An arginine on a helix near the target's C-terminus is the landmark of this site: the starting binder meets it with a hydrogen bond, a salt bridge and an aromatic ring. The target is the polymer-forming cytoskeletal protein of Spirochaeta thermophila, and the binder is an 85-residue minibinder. All structures and outcomes here come from computation, and none has been measured experimentally.

Target sequence: MDILSVVGVPQPAHRIGPEARVTGTLRVKEPLVIEGRFEGRIEGGSVVAVASGAMVRADIVADAVVIAGRVEGDVEASSKVYLFSGCEMYGSIRTARISIADDAVFEGSCEMLRAPDEIDIFAYTVDQLRYSLKKVK

Starting binder: GKVVIEYKPGEQKTIRDENYIVTVFEEDNYVYAIFRLRKPIDVTFELRINDKIYIVKVKGRAPRVSGPAEIDFTRGFPIIRFPAQ

The two are predicted to dock like this:
């Protein structure tokens, strides 16, 4: 499976290749694929993907984060985090949705981006929730 | 705390507490668990279905799962689905 296909991106705009070793704060708005080693902080604008074989020791912020390699740090994704089979994720994830594949290693917590102060747990019946789940892919 | 939820296939089981309602059902080859959390909790849920065990530990409002799963927080509470085996 192409690491970017799950987010509908045909090609990354930026690539940190497998031989690269980068340290610092990276600020990119376009889709980024990391195939090498990165340490520091990544402030993305759309998609940050960590390929199989990559090693990232950083906090990552993006709309979506796709992890097939190793990440040590905290991840915040405004829409979704994908943990691919064989990935290693050590740290906390804050996001709207998460997909965890078989054989994914995830040692940390997963929480919503914004904790509500109060939730009306009777706002929806179970039938209404089940109906809405049938419409979502 | 620990809450064990056992149910038979084809049922929809709901467990109610002062601070949460948990609903479990199977549909389209998934096991769904809806954790309607009124307040932060610290509870381990063990879902026993067809000789399989699905574990969800909820601390605060943050679930942890023991296997492949999808978690959707967009309604302000976790909706988790597991591939049915």
């Amino acid at each position: 499976m192409d690491i970017l296909s799950v987010v509908g991106v045909p090609q990354p705009a930026h690539r940190i290749g497998p031989e690269a070793r980068v340290t610092g704060t990276l600020r990119v708005k376009e889709p980024l694929v990391i195939e090498g080693r990165f340490e520091g902080r990544i402030e993305g604008g759309s998609v940050v993907a960590v390929a199989s074989g990559a090693m990232v020791r950083a906090d990552i912020v993006a709309d979506a984060v796709v992890i097939a390699g190793r990440v040590e740090g905290d991840v915040e994704a405004s829409s979704k985090v994908y943990l691919f089979s064989g990935c290693e994720m050590y740290g906390s994830i804050r996001t709207a949705r998460i997909s965890i594949a078989d054989d994914a290693v995830f040692e940390g917590s997963c929480e919503m981006l914004r904790a509500p102060d109060e939730i009306d747990i009777f706002a929806y019946t179970v039938d209404q929730l089940r109906y809405s789940l049938k419409k979502v892919k | 705390g620990k809450v064990v939820i056992e149910y038979k296939p084809g049922e929809q089981k709901t467990i109610r507490d002062e601070n949460y309602i948990v609903t479990v059902f199977e549909e389209d080859n998934y096991v769904y668990a809806i954790f309607r959390l009124r307040k932060p909790i610290d509870v381990t849920f063990e879902l026993r279905i067809n000789d399989k065990i699905y574990i969800v530990k909820v601390k605060g409002r943050a679930p942890r799962v023991s296997g492949p799963a999808e978690i959707d927080f967009t309604r302000g509470f976790p909706i988790i689905r597991f591939p049915a085996q």

That arginine is the target's R130. One face of the binder's sheet lies against the helical stretch around it, V126 to L133, while binder residues 69 to 73 pair backbone to backbone with the target's A96, I98 and I100. Residues numbered above 85 always belong to the target, and lower numbers are the binder's unless stated otherwise. Each variant is built on and compared with the reference, the best design so far, which begins as the starting binder.

## Variant 1

With R64V and E70R, computed binding goes down sharply. R64 hydrogen-bonds to the backbone of G108, which valine can only graze. E70 rests on S99, and R70 forms a hydrogen bond there but brings positive charge to the strand carrying the target's R97. The lost bond or the reversed charge could be responsible.

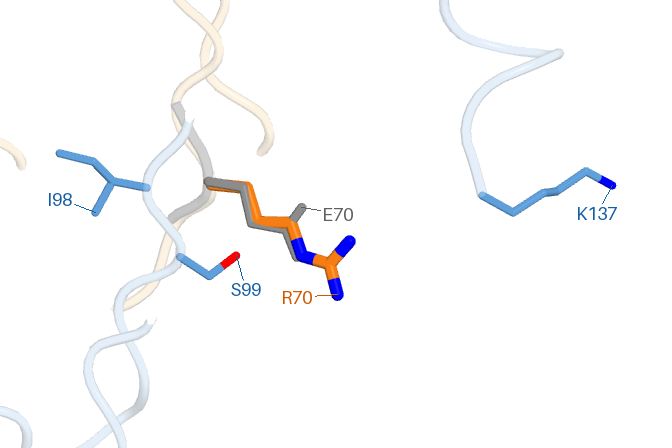
E70R near the target's I98, S99 and K137, with the old side chain in gray, the new one in orange and target residues in blue. Only one of the repeated predictions is pictured each time, with dashes for its possible hydrogen bonds; the text counts only contacts that most of the models share.

## Variant 2

Q12R, F25N and I34V make predicted binding much weaker. Q12 lies against V126 and hydrogen-bonds to R130, F25 covers R130, and I34 meets L129. None of the replacements keeps a lasting contact, and R75 also loses its bond to S132. Smaller side chains and a new positive charge probably loosen the hold on the helix.

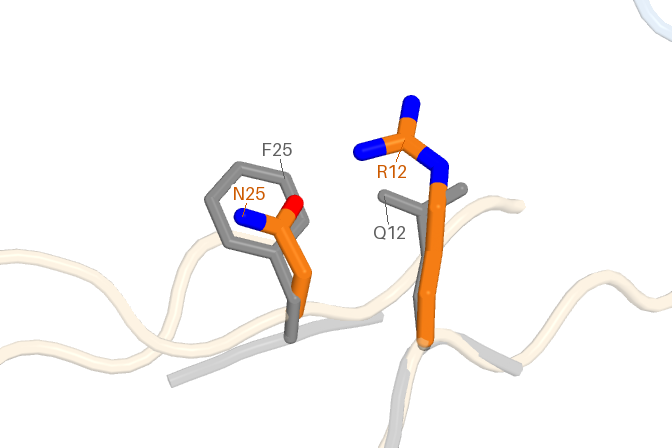
Q12R and F25N, with the old binder laid onto the new pose and no target residue close enough to draw.

## Variant 3

Y32M, I34W and P68H together are predicted to be severely damaging. In the reference, Y32 sits against L133, I34 against L129 and P68 against D102. The variant cannot be placed reliably, so its contacts are unknown. Tryptophan may crowd the helix, but no swap is isolated.

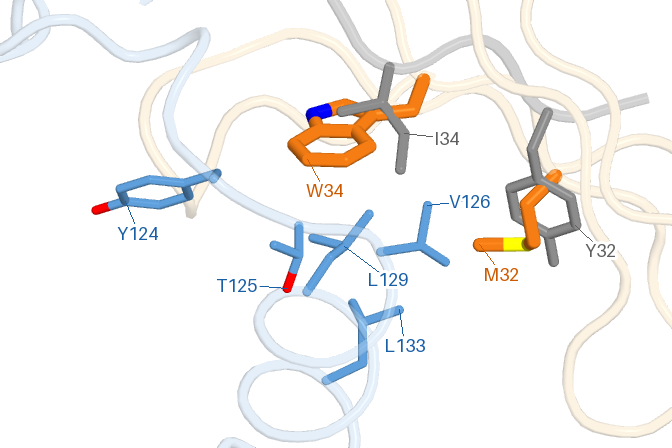
I34W and Y32M beside the target's Y124, T125, V126, L129 and L133.

## Variant 4

Predicted affinity falls steeply with R36V and G76Y. V36 still meets I121, as R36 does. Loop residue G76 only skims M112, P116 and I119, whereas Y76 leans on P116, and new contacts appear elsewhere with C110, Y124 and S132. These gains do not explain the drop, though the loop may need glycine's flexibility.

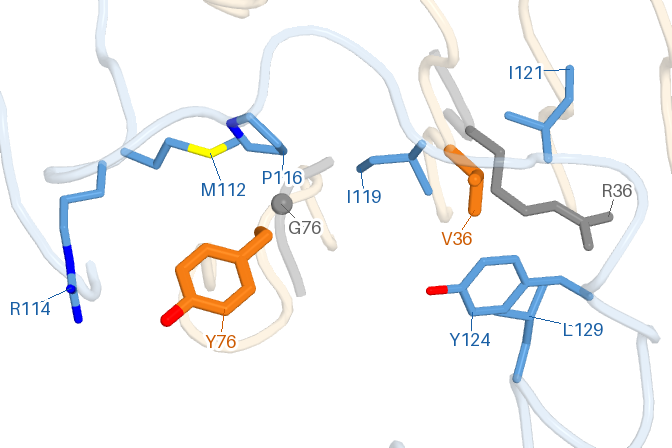
R36V and G76Y with the target's M112, R114, P116, I119, I121, Y124 and L129.

## Variant 5

E27W and D72Q leave predicted binding greatly reduced. E27 forms salt bridges with R130 and K134, and D72 forms one with R97. Neither replacement can pair charges, and no dependable pose emerges. The bulk of tryptophan or the missing charge beside R97 may be the cause.

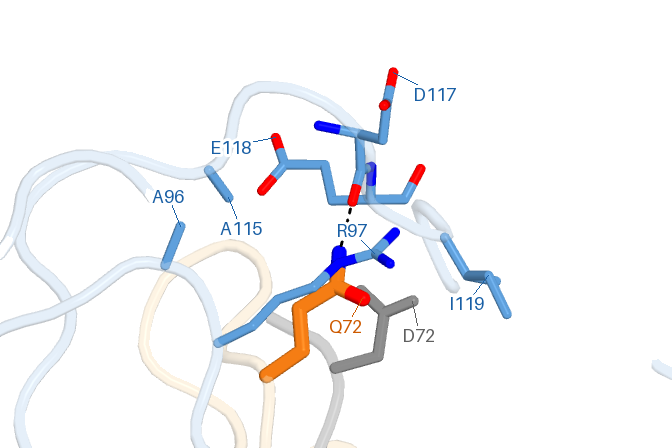
D72Q with the target's A96, R97, A115, D117, E118 and I119.

## Variant 6

With E27Q and P68A, computed binding goes up. Q27 gives up the salt bridges of E27 but hydrogen-bonds to both the side chain and backbone of R130, while still lying against K134. An amide can donate as well as accept hydrogen bonds, which may suit this spot better than a carboxylate. A68 keeps proline's contact with D102 and may also contribute. Both swaps are carried forward in the new reference.

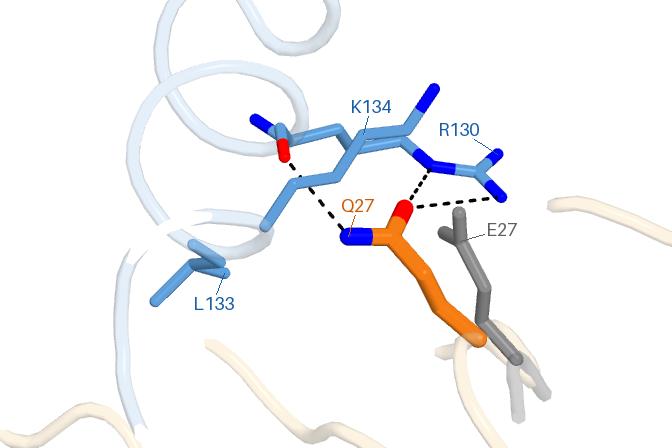
E27Q beside the target's R130, L133 and K134.

## Variant 7

R61V, E70V and F73M cause a large fall in predicted affinity. R61 hardly reaches I119, while V61 meets M112 and P116. V70 adds R97 to its contact with S99. M73 keeps the backbone bond to A96 and the C110 to M112 contacts of F73, and reaches T95 and I98. However, I71 stops packing against I98, and D72 and T74 against R97. A flexible chain replacing the ring may unsettle this strand, although the other swaps could too.

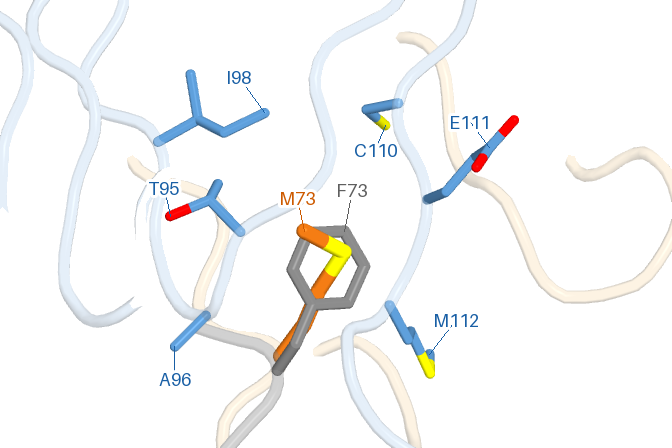
F73M among the target's T95, A96, I98, C110, E111 and M112.

## Variant 8

Predicted binding is far weaker with I71N and I79A. I71 pairs with the backbone of I98 and presses on its side chain, but N71 holds no stable contact. The binder adopts a different pose, in which position 79 leaves L133 and pairs with the backbones of A96 and I98. Removing both isoleucines probably costs the hydrophobic packing that sets the original alignment.

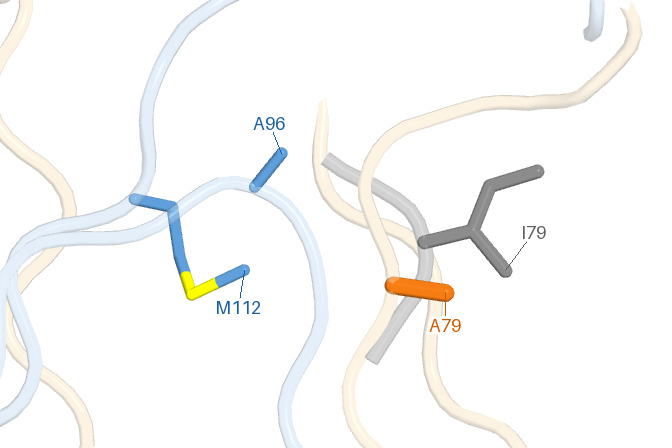
I79A near the target's A96 and M112, with the old binder laid onto the new pose.

## Variant 9

I21F and E26L are predicted to be tolerated, with little change. I21 touches I121 and F122, and F21 keeps only F122. L26 merely brushes R130, losing the backbone hydrogen bond made by E26. Neither lost contact appears essential, and the reference stands.

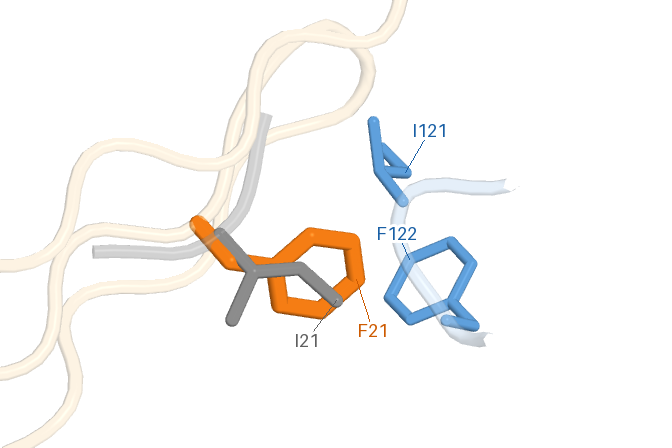
I21F beside the target's I121 and F122.

## Variant 10

Predicted affinity rises with I21E, P63L and G67Q. P63 scarcely touches C110, but L63 forms a backbone hydrogen bond with it. Leucine has the backbone NH that proline lacks, a plausible reason for better strand pairing. E21 keeps F122 and lets go of I121, while Q67, like glycine, only grazes I100. Elsewhere, R36 gains F122 and R64 gains S109. The credit cannot be divided, and all three swaps enter the reference.

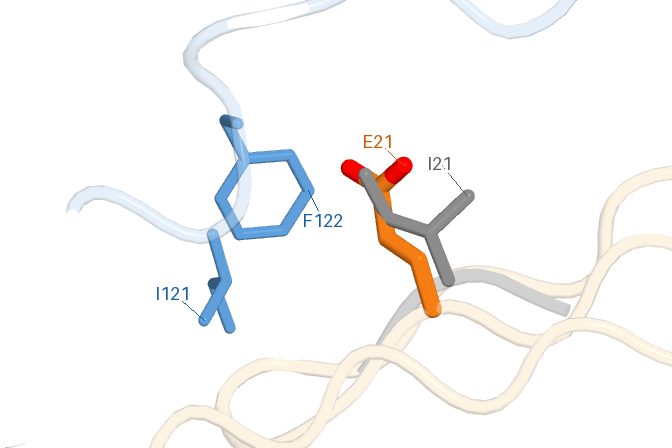
I21E beside the target's I121 and F122.

## Variant 11

N29D, V65I and R75Y leave predicted binding essentially unchanged. Position 29 stays off the interface. V65 rests on I100, whereas I65 just skims F106. Y75 trades arginine's hydrogen bond to S132 for packing against Y124 and L129, and T74 gains a backbone bond to R114. Gains and losses may cancel, and the swaps are not kept.

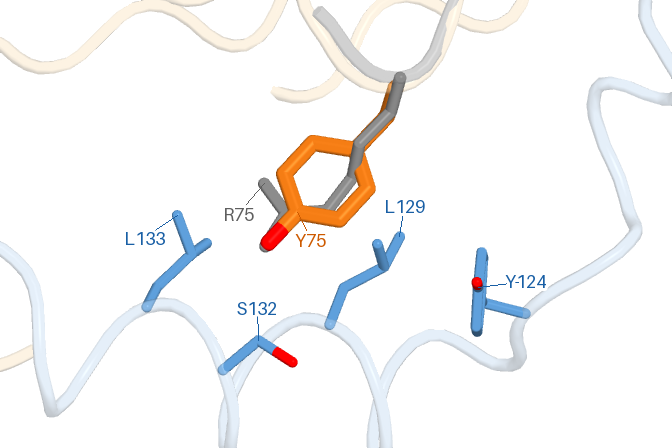
R75Y with the target's Y124, L129, S132 and L133.

## Variant 12

Computed binding holds about level with N29D and L37Q. Neither N29 nor D29 engages the target, and both L37 and Q37 are only marginally in reach of I121. R36 gains a hydrogen bond to the I121 backbone with no evident benefit, so the reference stays.

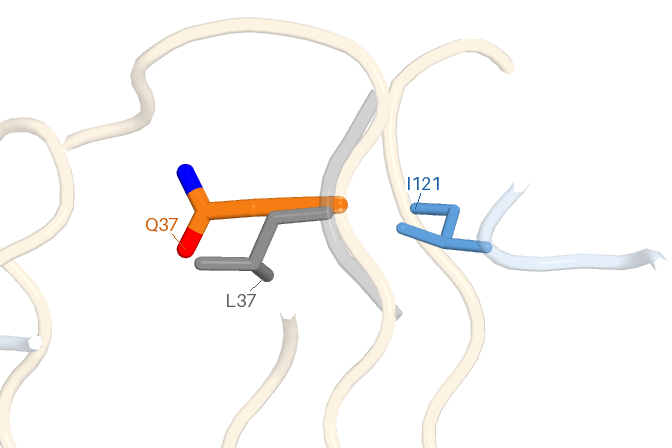
L37Q near the target's I121.

## Variant 13

E21R, Y32M and F73I send computed binding far down. The reference has E21 on F122, Y32 on L133, and F73 against A96 and C110 to M112. No trustworthy pose is found for the variant. Y32M also appears in variant 3 and F73 is also replaced in variant 7, so suspicion falls on the lost rings, without clearing E21R.

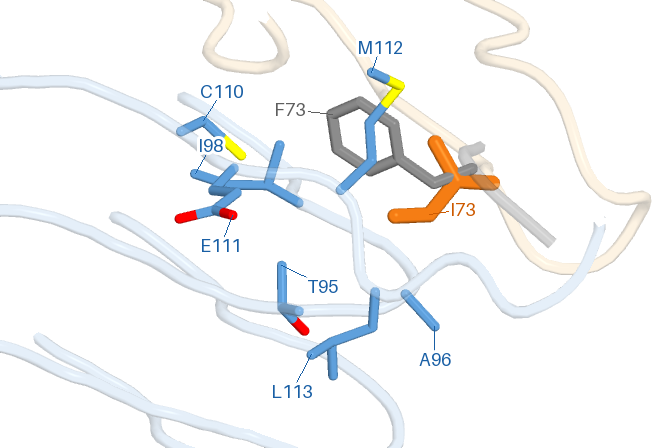
F73I among the target's T95, A96, I98, C110, E111, M112 and L113.

## Variant 14

With A62P, F73Y and R75Q, predicted binding is reduced. P62 meets E111 as alanine does. Y73 keeps the backbone bond to A96 and most of phenylalanine's packing, but now hydrogen-bonds to the C110 backbone instead of packing there. Q75 loses the bond to S132, and T74 comes off A96. A hydroxyl may fit poorly in this largely nonpolar spot, or proline may strain the binder's strand.

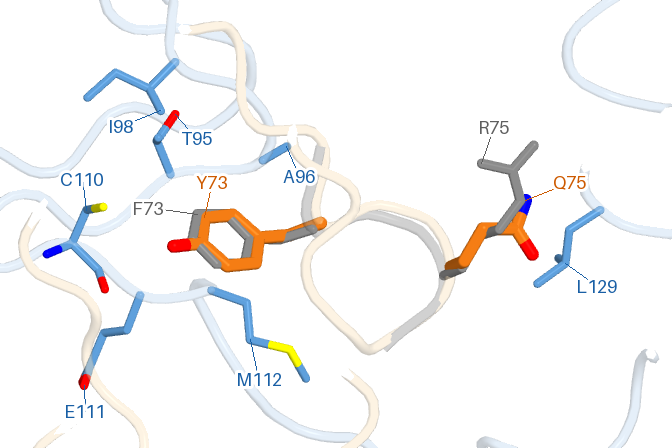
F73Y and R75Q with the target's T95, A96, I98, C110, E111, M112 and L129.

## Variant 15

I15V, N29D and F35I make no real difference to predicted affinity. None of these positions holds a contact with the target before or after, which probably explains the tolerance. R36 gains a bond to the I121 backbone and Q12 slips off V126. The reference is retained.

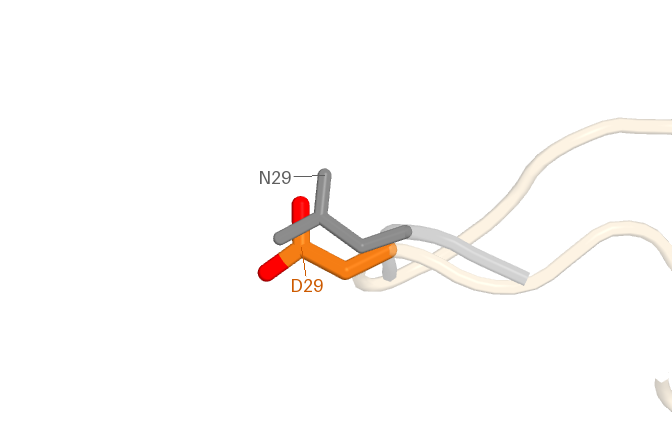
N29D, with no target residue close enough to draw.

## Variant 16

I71Q, R75W and F77Y are predicted to be highly damaging. The reference has I71 on I98, R75 bonded to S132, and F77 against I121 and L129, while the variant has no credible pose. As in variant 8, a polar group replaces I71, a possible shared cause. Extra bulk at 75 or a hydroxyl at 77 could also interfere.

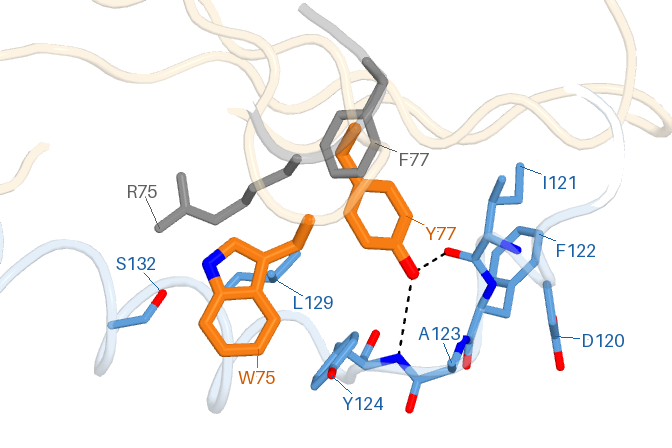
F77Y and R75W with the target's D120, I121, F122, A123, Y124, L129 and S132.

## Variant 17

Predicted binding is about the same with D28T, I71V and R75Q, and the swaps are not adopted. T28, like D28, is only at the fringe of K134. V71 preserves both the backbone pairing and the packing with I98, suggesting that a smaller side chain serves if it stays nonpolar. Q75 again loses the S132 bond, so the decline in variant 14 more likely comes from A62P or F73Y.

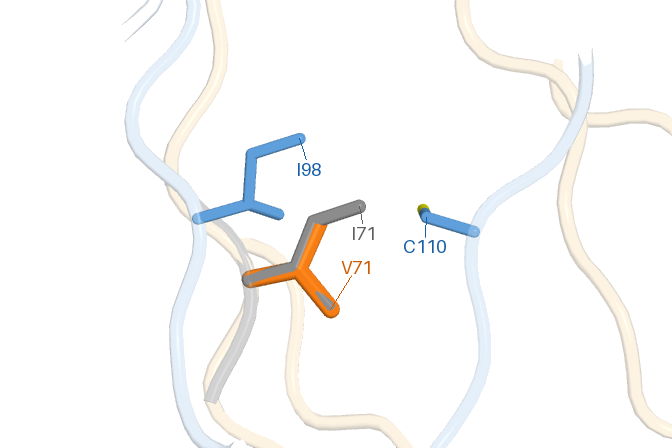
I71V beside the target's I98 and C110.

## Variant 18

R61Y and A84P leave computed binding near its reference level. Tyrosine rests on P116 as arginine does, and position 84 stays clear of the target. F25 gains L133, and E70 gains a hydrogen bond to S99 and a salt bridge to the target's K80, without a predicted payoff. Neither swap is kept.

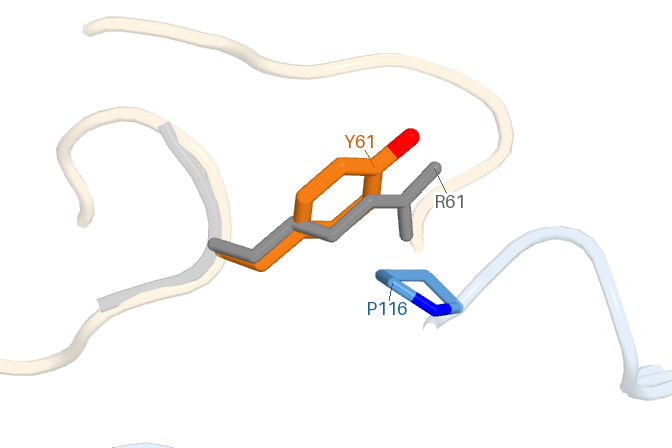
R61Y beside the target's P116.

## What the target wants

The best design overall is variant 10, carrying I21E, E27Q, P63L, G67Q and P68A. Its predicted binding is much stronger than that of the starting binder, and its interface is modelled with confidence.

Final binder: GKVVIEYKPGEQKTIRDENYEVTVFEQDNYVYAIFRLRKPIDVTFELRINDKIYIVKVKGRALRVSQAAEIDFTRGFPIIRFPAQ

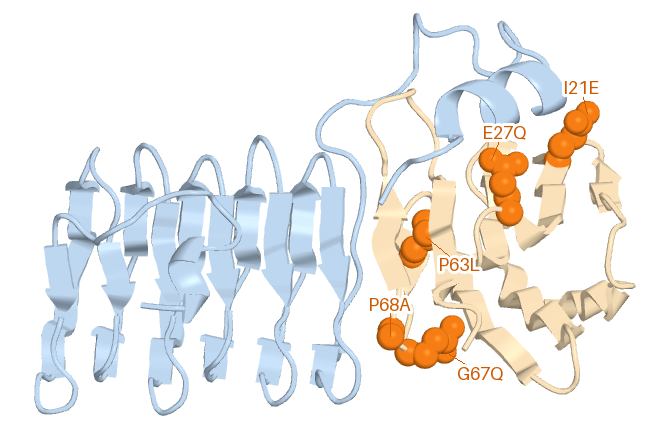
The whole final complex, with the target in pale blue, the binder in pale orange and side chains that differ from the start as orange spheres.

Along the target's strands, the predictions favor backbone pairing from binder positions 63, 69, 71 and 73, with leucine in place of proline at 63. They favor isoleucine or valine at 71 against I98 and phenylalanine at 73 against A96 and C110 to M112. The acidic D72 opposite R97 is retained, as are R64 and E70.

On the helix, the predictions favor glutamines at 12 and 27 to hydrogen-bond with R130, and F25 to cover it. Hydrophobic or aromatic side chains complete this face: Y32 on L133, I34 on L129, and F77 on I121 and L129. Positions 21, 29, 61 and 75 accept at least some changes with little predicted cost.

The predictions argue against polar residues at 71, replacing the rings at 25, 32 or 73, tryptophan at 27 or 34, and the pairing of R36V with G76Y. Each warning rests on variants with several swaps, so none is established for a single position.